# Single replacements in a minibinder against a SET domain-containing protein

The target was a SET domain-containing protein, possibly represented by just one of its domains.

Target sequence: MSKKYNEENPLVYCGPSPIHGKGLFARKQIAKGTHIGSYEGPETQKDGMHVLWVYDENDENPVGRNGKNVLRFCNHSSRPNAEFDGFELYAIRRIRKDEEITFHYGEDWDDDE

The binder was a helical miniprotein of 88 residues.

Starting sequence: QTLLERAKSPENFSVMQRVRLLLEGYRKVAREKGPDSEETRKAARKQGKAIVKTFQNAGFTKEEILEIARLKKGEEVLELLKEALAEQ

Backbone model:
């Protein structure tokens, strides 16, 4: 009854990453636009390695989710193949089998030149 | 390893994401209410304090925080953080 977050996902798996520690990888080819999964975990206002922050449109403060499912292993890349829309992960290009799935956490906070 | 390389390393991605969102919150108020409005000044103090606290909770020193601001294109951000640090 205490397990609330599914580590299994039909599209992805966790493995060693050349970017950082563990990473998220495609089990099979994933088409552009595919919904890969939801970043699941308890809501938090504390920083942590696996906290994904999103902007609340009705509030000026970020809302954090402390990731507990396999998506917490998704690493950042300056050339990502996926993106989070809120807490939902989508492929933004074709992802090959066994390719690492990455997203961009946003530009450095003043990197618009 | 440079300070910017450390700030951009994977263990700090959540910290930097939060900092970016807090800055966007301030900039949104400045666009909507004007850069010299009372609402914008309040947002600057509030968001500046939150950004400094986020960096400090991640182990960055006052000097490191200001250096990160100075190394990025952020004279506005540098002043925001200088004021927040001065209020500690």

The site on the target combined a strand around W53, a helix bearing D108 and W109, and loops containing D47, P62 and Y105. It offered aromatic surfaces alongside acidic side chains. Binder helix 2 made most of the starting contacts, while helix 4 lay against target residues 108 to 111.

All structures and binding outcomes here were computed, and none was measured. Each mutant carried one replacement and was compared with its parent, the best design up to that point.

## 1. K73Y

The K73Y mutant was assessed first, and its predicted binding was stronger than the parent's. The helix 4 lysine had hydrogen-bonded to target D110 through its backbone. Tyrosine instead lay against target D108 and hydrogen-bonded to it, while binder F13 gained contact with target L52. A ring tipped with a hydroxyl may have made better use of this position than a flexible lysine. K73Y was carried forward.

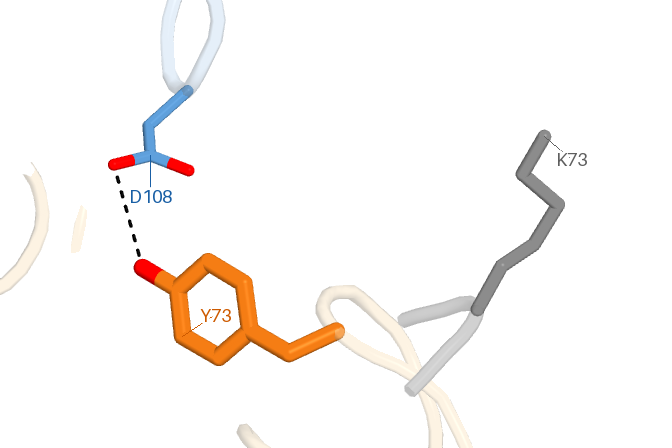
K73Y beside target D108, with the old binder laid onto the new pose, the old side chain gray, the new one orange and the target residue blue. Dashes in these pictures mark polar contacts in a single prediction; a bond that most other predictions lack is treated as absent in the text.

## 2. L22Y

The bottom line on L22Y was improved predicted binding. Both side chains rested on target P62 from helix 2, and the ring may have suited it better, since aromatics stack well on proline. Contacts also shifted elsewhere: binder S14 traded hydrogen bonds with target V51 and W53 for one with D47, which the backbone of binder V15 also engaged. L22Y was kept.

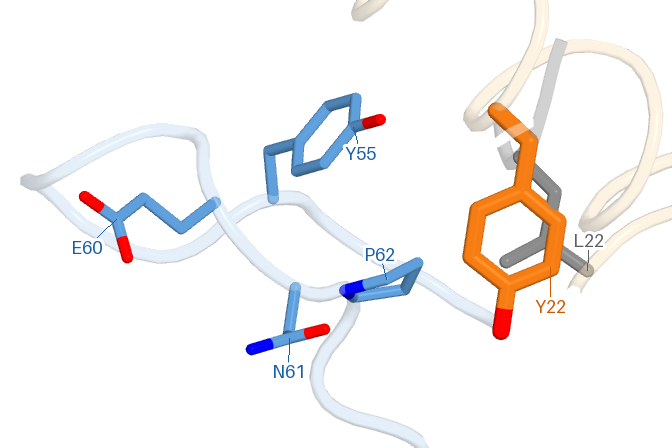
L22Y with target Y55, E60, N61 and P62.

## 3. P10V

Mutant P10V behaved as a severely compromised binder in the prediction. The proline, in the loop before helix 2, had touched target H20. With valine, the binder could not be placed reliably, so no new contacts could be read. Proline restricts the backbone and may have held the loop in a useful shape. The parent was retained.

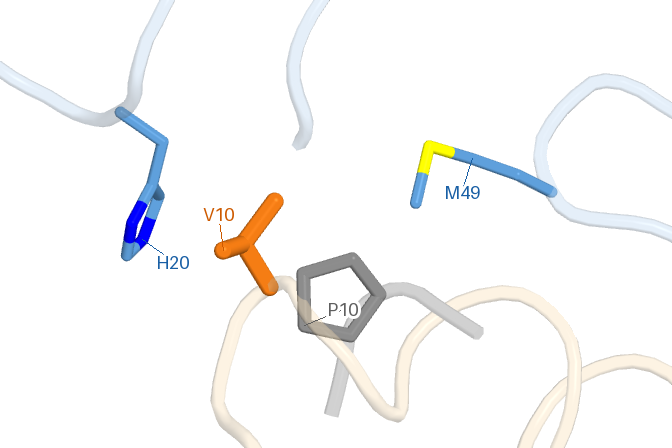
P10V with target H20 and M49.

## 4. R20H

Next came R20H, which tended to worsen modelled binding. In the parent, this helix 2 arginine formed salt bridges with target E107 and D108. Histidine made no consistent target contact, probably because it is shorter and mostly uncharged. The replacement was dropped.

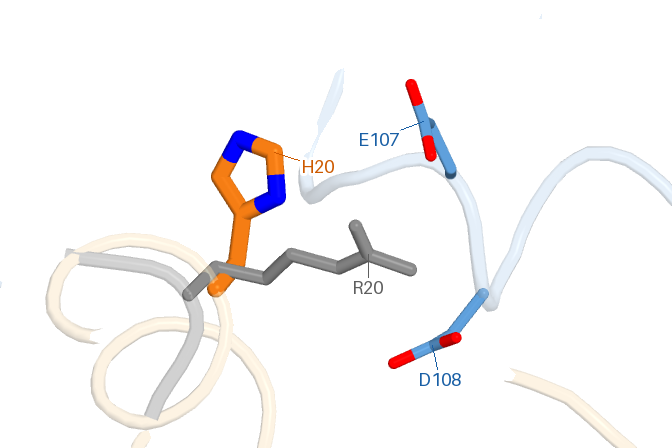
R20H with target E107 and D108.

## 5. L21H

With L21H swapped in, the design ended up a far weaker predicted binder. From helix 2, leucine had nestled against target W53, V54, Y55 and P62. Histidine kept only Y55, and binder Y22 lost its contact with target P62. A polar ring seemed poorly suited to this largely hydrophobic patch, and leucine stayed.

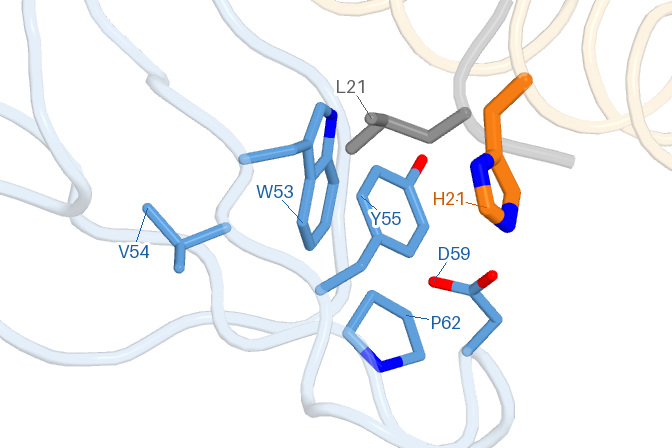
L21H with target W53, V54, Y55, D59 and P62.

## 6. G25R

The G25R replacement enhanced predicted affinity for the target. The helix 2 glycine had only grazed target Y55. Arginine lay against Y55 and target D59, forming both a salt bridge with D59 and a hydrogen bond to its backbone. A long cationic side chain apparently bridged the gap to this acidic loop. G25R joined the parent.

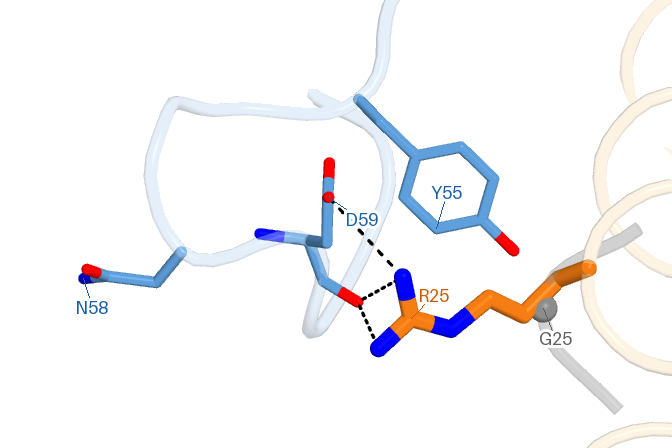
G25R with target Y55, N58 and D59.

## 7. Y22R

When Y22R was assessed, its computed binding was far weaker than the parent's. Arginine still touched target P62, and binder R25 even gained a salt bridge with target E60, so the contacts did not explain the loss. Possibly a flexible, charged chain covered the proline less well than leucine or tyrosine. Tyrosine was retained.

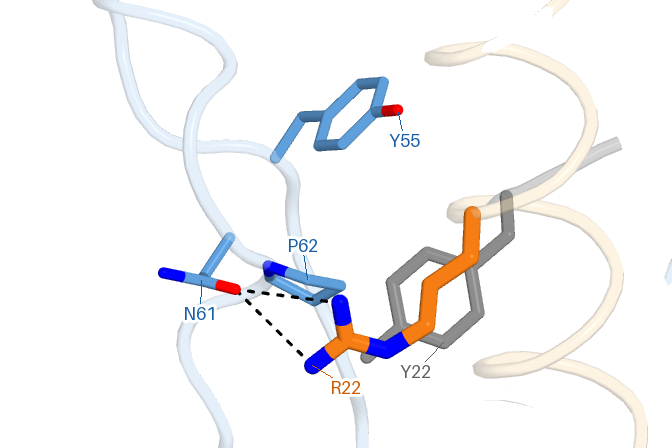
Y22R with target Y55, N61 and P62.

## 8. K72V

For K72V, the verdict was poorer predicted binding. Valine preserved the helix 4 lysine's contact with target D108 but could not form its salt bridge with target D111. Binder P10 and M16 also lost contact with target M49 and D108, respectively. Removing a positive charge beside this acidic stretch was a plausible cause. The mutant was set aside.

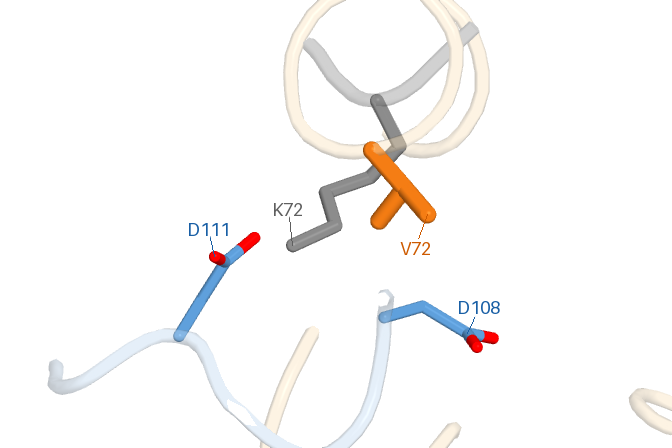
K72V with target D108 and D111.

## 9. T54S

In the model, T54S behaved as a binder roughly equivalent to the parent. Threonine and serine on helix 3 both only brushed target D47, suggesting that the methyl group mattered little. Binder R18 gained a hydrogen bond to the backbone of target Q45 without evident benefit. The parent stood.

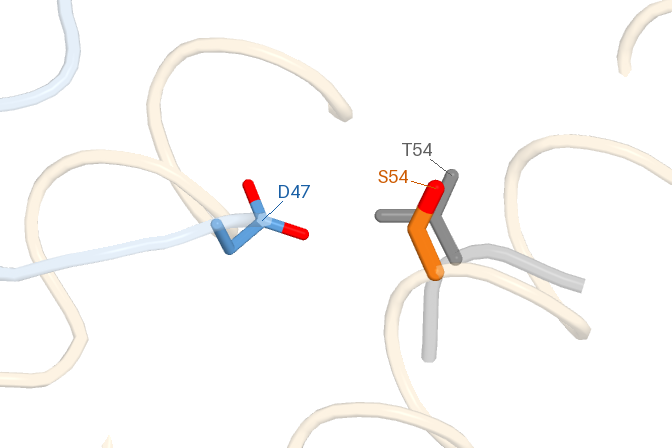
T54S with target D47.

## 10. E11V

E11V was considered next, and it tended to leave predicted binding alone. This binder loop position skimmed target G48 and M49 with either side chain. There was probably too little contact for the loss of charge to matter. Glutamate stayed.

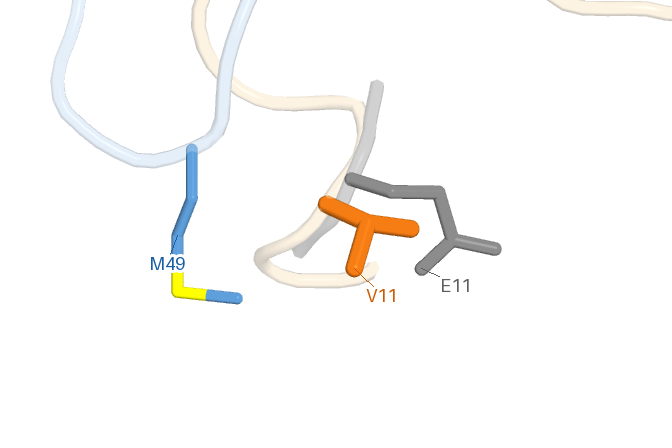
E11V with target M49.

## 11. K46M

Swapping in K46M gave a stronger predicted binder. The helix 3 lysine had formed a salt bridge with target E60, whereas methionine had no lasting target contact. Meanwhile, binder R25 gained hydrogen bonds to target Y55 and the backbone of target D56. The benefit may therefore have been indirect, with the loss of a nearby positive charge letting R25 settle differently. K46M was carried forward.

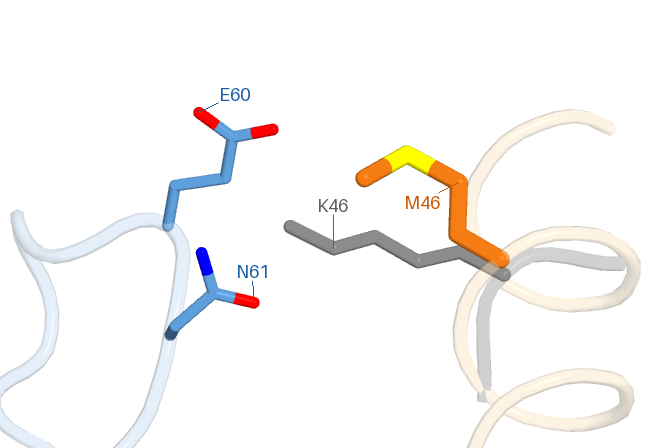
K46M with target E60 and N61.

## 12. L21F

The L21F replacement sharply reduced predicted affinity. Phenylalanine kept leucine's contacts with target W53 and Y55 and added P62. However, binder K8, P10 and Y22 each lost a contact, and binder E24 came close to the like-charged target E107. The bulkier ring may have pushed the binder out of register, suggesting that shape mattered here as well as hydrophobicity. Leucine was retained.

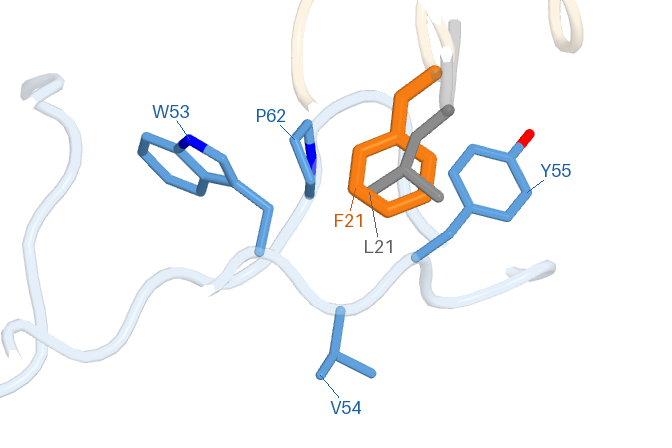
L21F with target W53, V54, Y55 and P62.

## 13. V15H

The mutant assessed here was V15H, and its modelled binding was weaker than the parent's. Both residues, on helix 2, touched target D47 and hydrogen-bonded to it through their backbone. Elsewhere, binder Q17 left target W53 for the backbone of target Y105, and binder F13 lost target W109. The larger side chain may have disturbed the seating of the helix. Valine stayed.

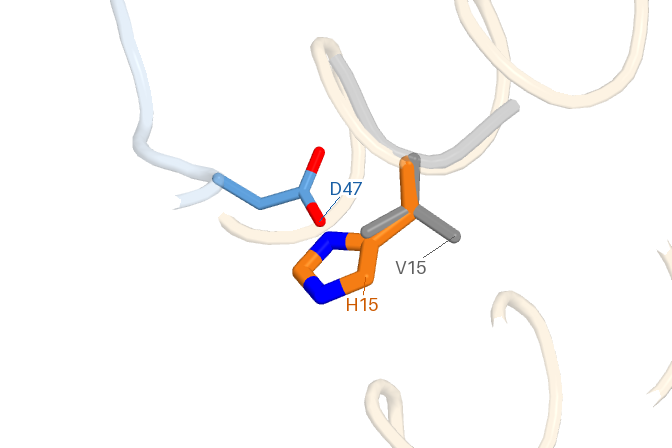
V15H with target D47.

## 14. K8L

The upshot of K8L was poorer computed binding. Leucine on helix 1 met target D108 and W109, as lysine had, so the direct contacts offered no explanation. Binder P10, R18 and Y22 each lost a contact, although hydrogen bonds appeared elsewhere. Lysine's charge may have complemented the acidic surroundings. The replacement was not kept.

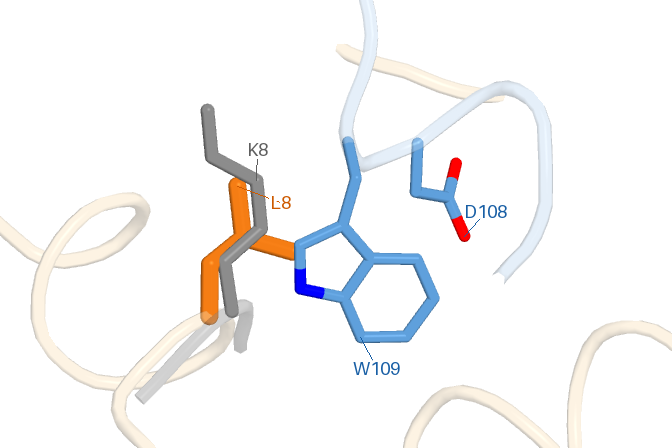
K8L with target D108 and W109.

## 15. K72R

Mutant K72R was predicted to behave much like the parent. Lysine, which in this parent paired with target D112, gave way to an arginine that formed salt bridges with target D108 and D111 and hydrogen-bonded to the D108 backbone. Together with K72V, this suggested that positive charge mattered more than the particular acidic partner. Lysine remained.

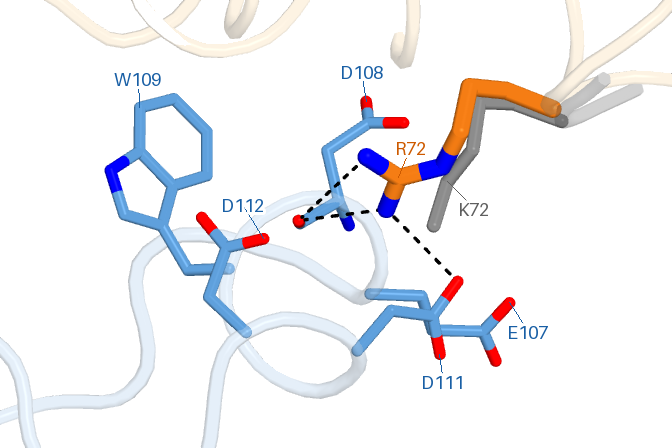
K72R with target E107, D108, W109, D111 and D112.

## 16. Q47K

Then came Q47K, which tended to worsen predicted binding. The helix 3 glutamine had scarcely reached target Y55, whereas lysine hydrogen-bonded to it and to the backbone of target E60. However, binder Y22 lost its packing against Y55, and binder R25 lost its hydrogen bond to that residue. Lysine may have displaced more useful interactions. The parent was retained.

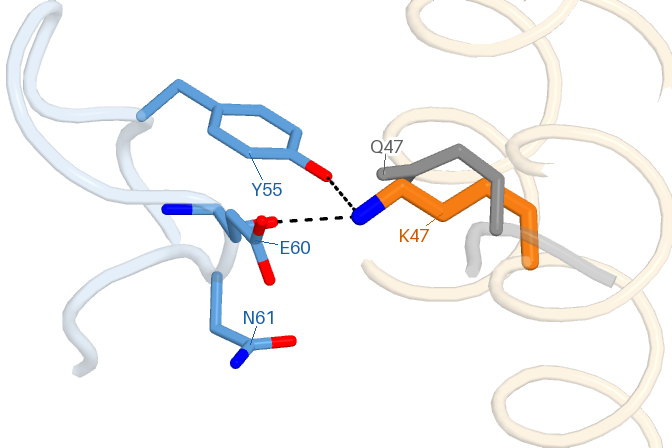
Q47K with target Y55, E60 and N61.

## 17. E11K

With E11K swapped in, the design was expected to bind about as well as the parent. Lysine, like glutamate, hardly touched target G48 and M49, although binder K8 gained a salt bridge with target D112. This loop position thus seemed to tolerate acidic, hydrophobic and basic side chains. E11K was not carried forward.

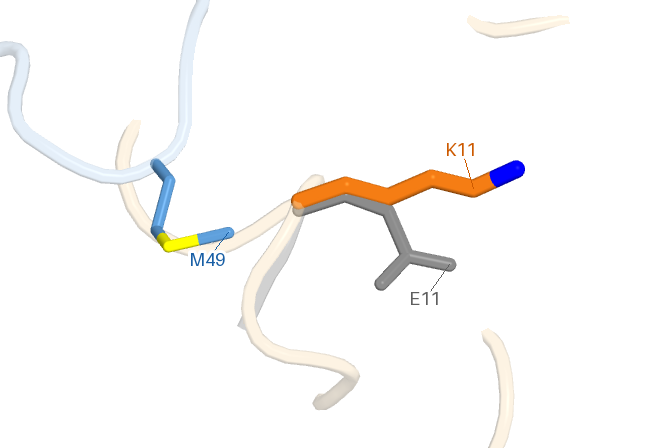
E11K with target M49.

## 18. S14A

The S14A replacement greatly reduced modelled affinity. Early in helix 2, serine had hydrogen-bonded to target D47, to the backbone of target G48 and, through its own backbone, to target W53. Alanine kept only a contact with target V51, and binder V15 lost its backbone hydrogen bond to D47. The hydroxyl probably organized this polar network. Serine stayed.

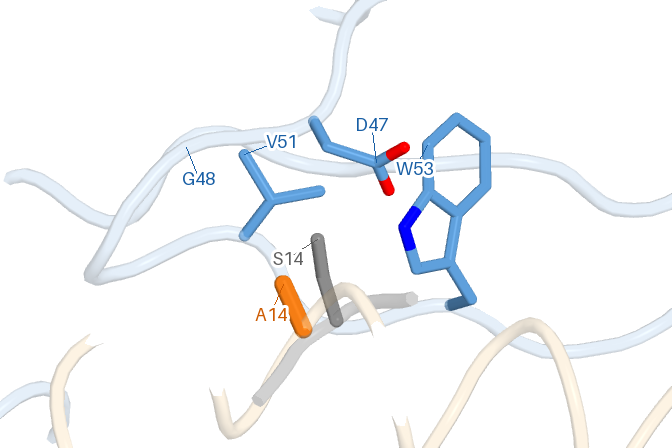
S14A with target D47, G48, V51 and W53.

## The final design and what the target wanted

The best design combined K73Y, L22Y, G25R and K46M. Its predicted binding was far better than that of the starting design, and its interface was modelled with confidence.

Final sequence: QTLLERAKSPENFSVMQRVRLYLERYRKVAREKGPDSEETRKAARMQGKAIVKTFQNAGFTKEEILEIARLKYGEEVLELLKEALAEQ

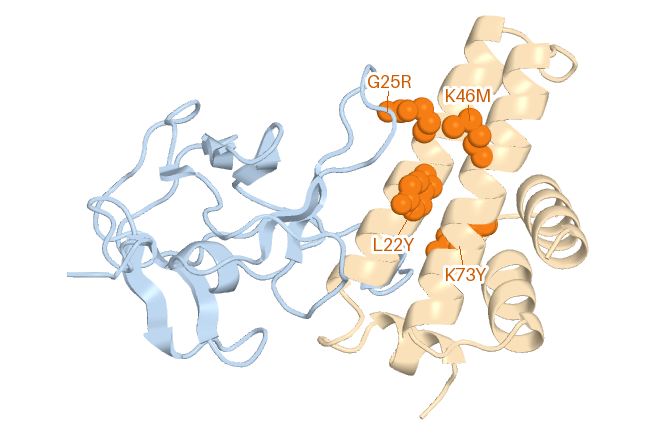
The whole final complex, with the target pale blue, the binder pale orange and the side chains that differ from the start as orange spheres.

The predictions favored an interface carried by binder helix 2. They preferred serine at 14 for hydrogen bonding around target D47, leucine at 21 against target W53 and Y55, and tyrosine at 22 over target P62. Arginine was favored at 20 and 25, near acidic parts of the target. Binder F13, M16, Q17 and R18 also contacted the target but were never varied.

Outside that helix, the predictions favored proline at binder position 10, tyrosine at 73 beside target D108, and positive charge at 8 and 72. Positive charge did not help everywhere: methionine was preferred to lysine at 46, and glutamine to lysine at 47. Binder positions 11 and 54 tolerated the replacements tried.

The predictions argued most strongly against removing the binder's S14 hydroxyl or P10 ring, placing histidine or phenylalanine at 21, or putting arginine at 22. They also disfavored histidine at 15 or 20, and the hydrophobic replacements tried at 8 and 72.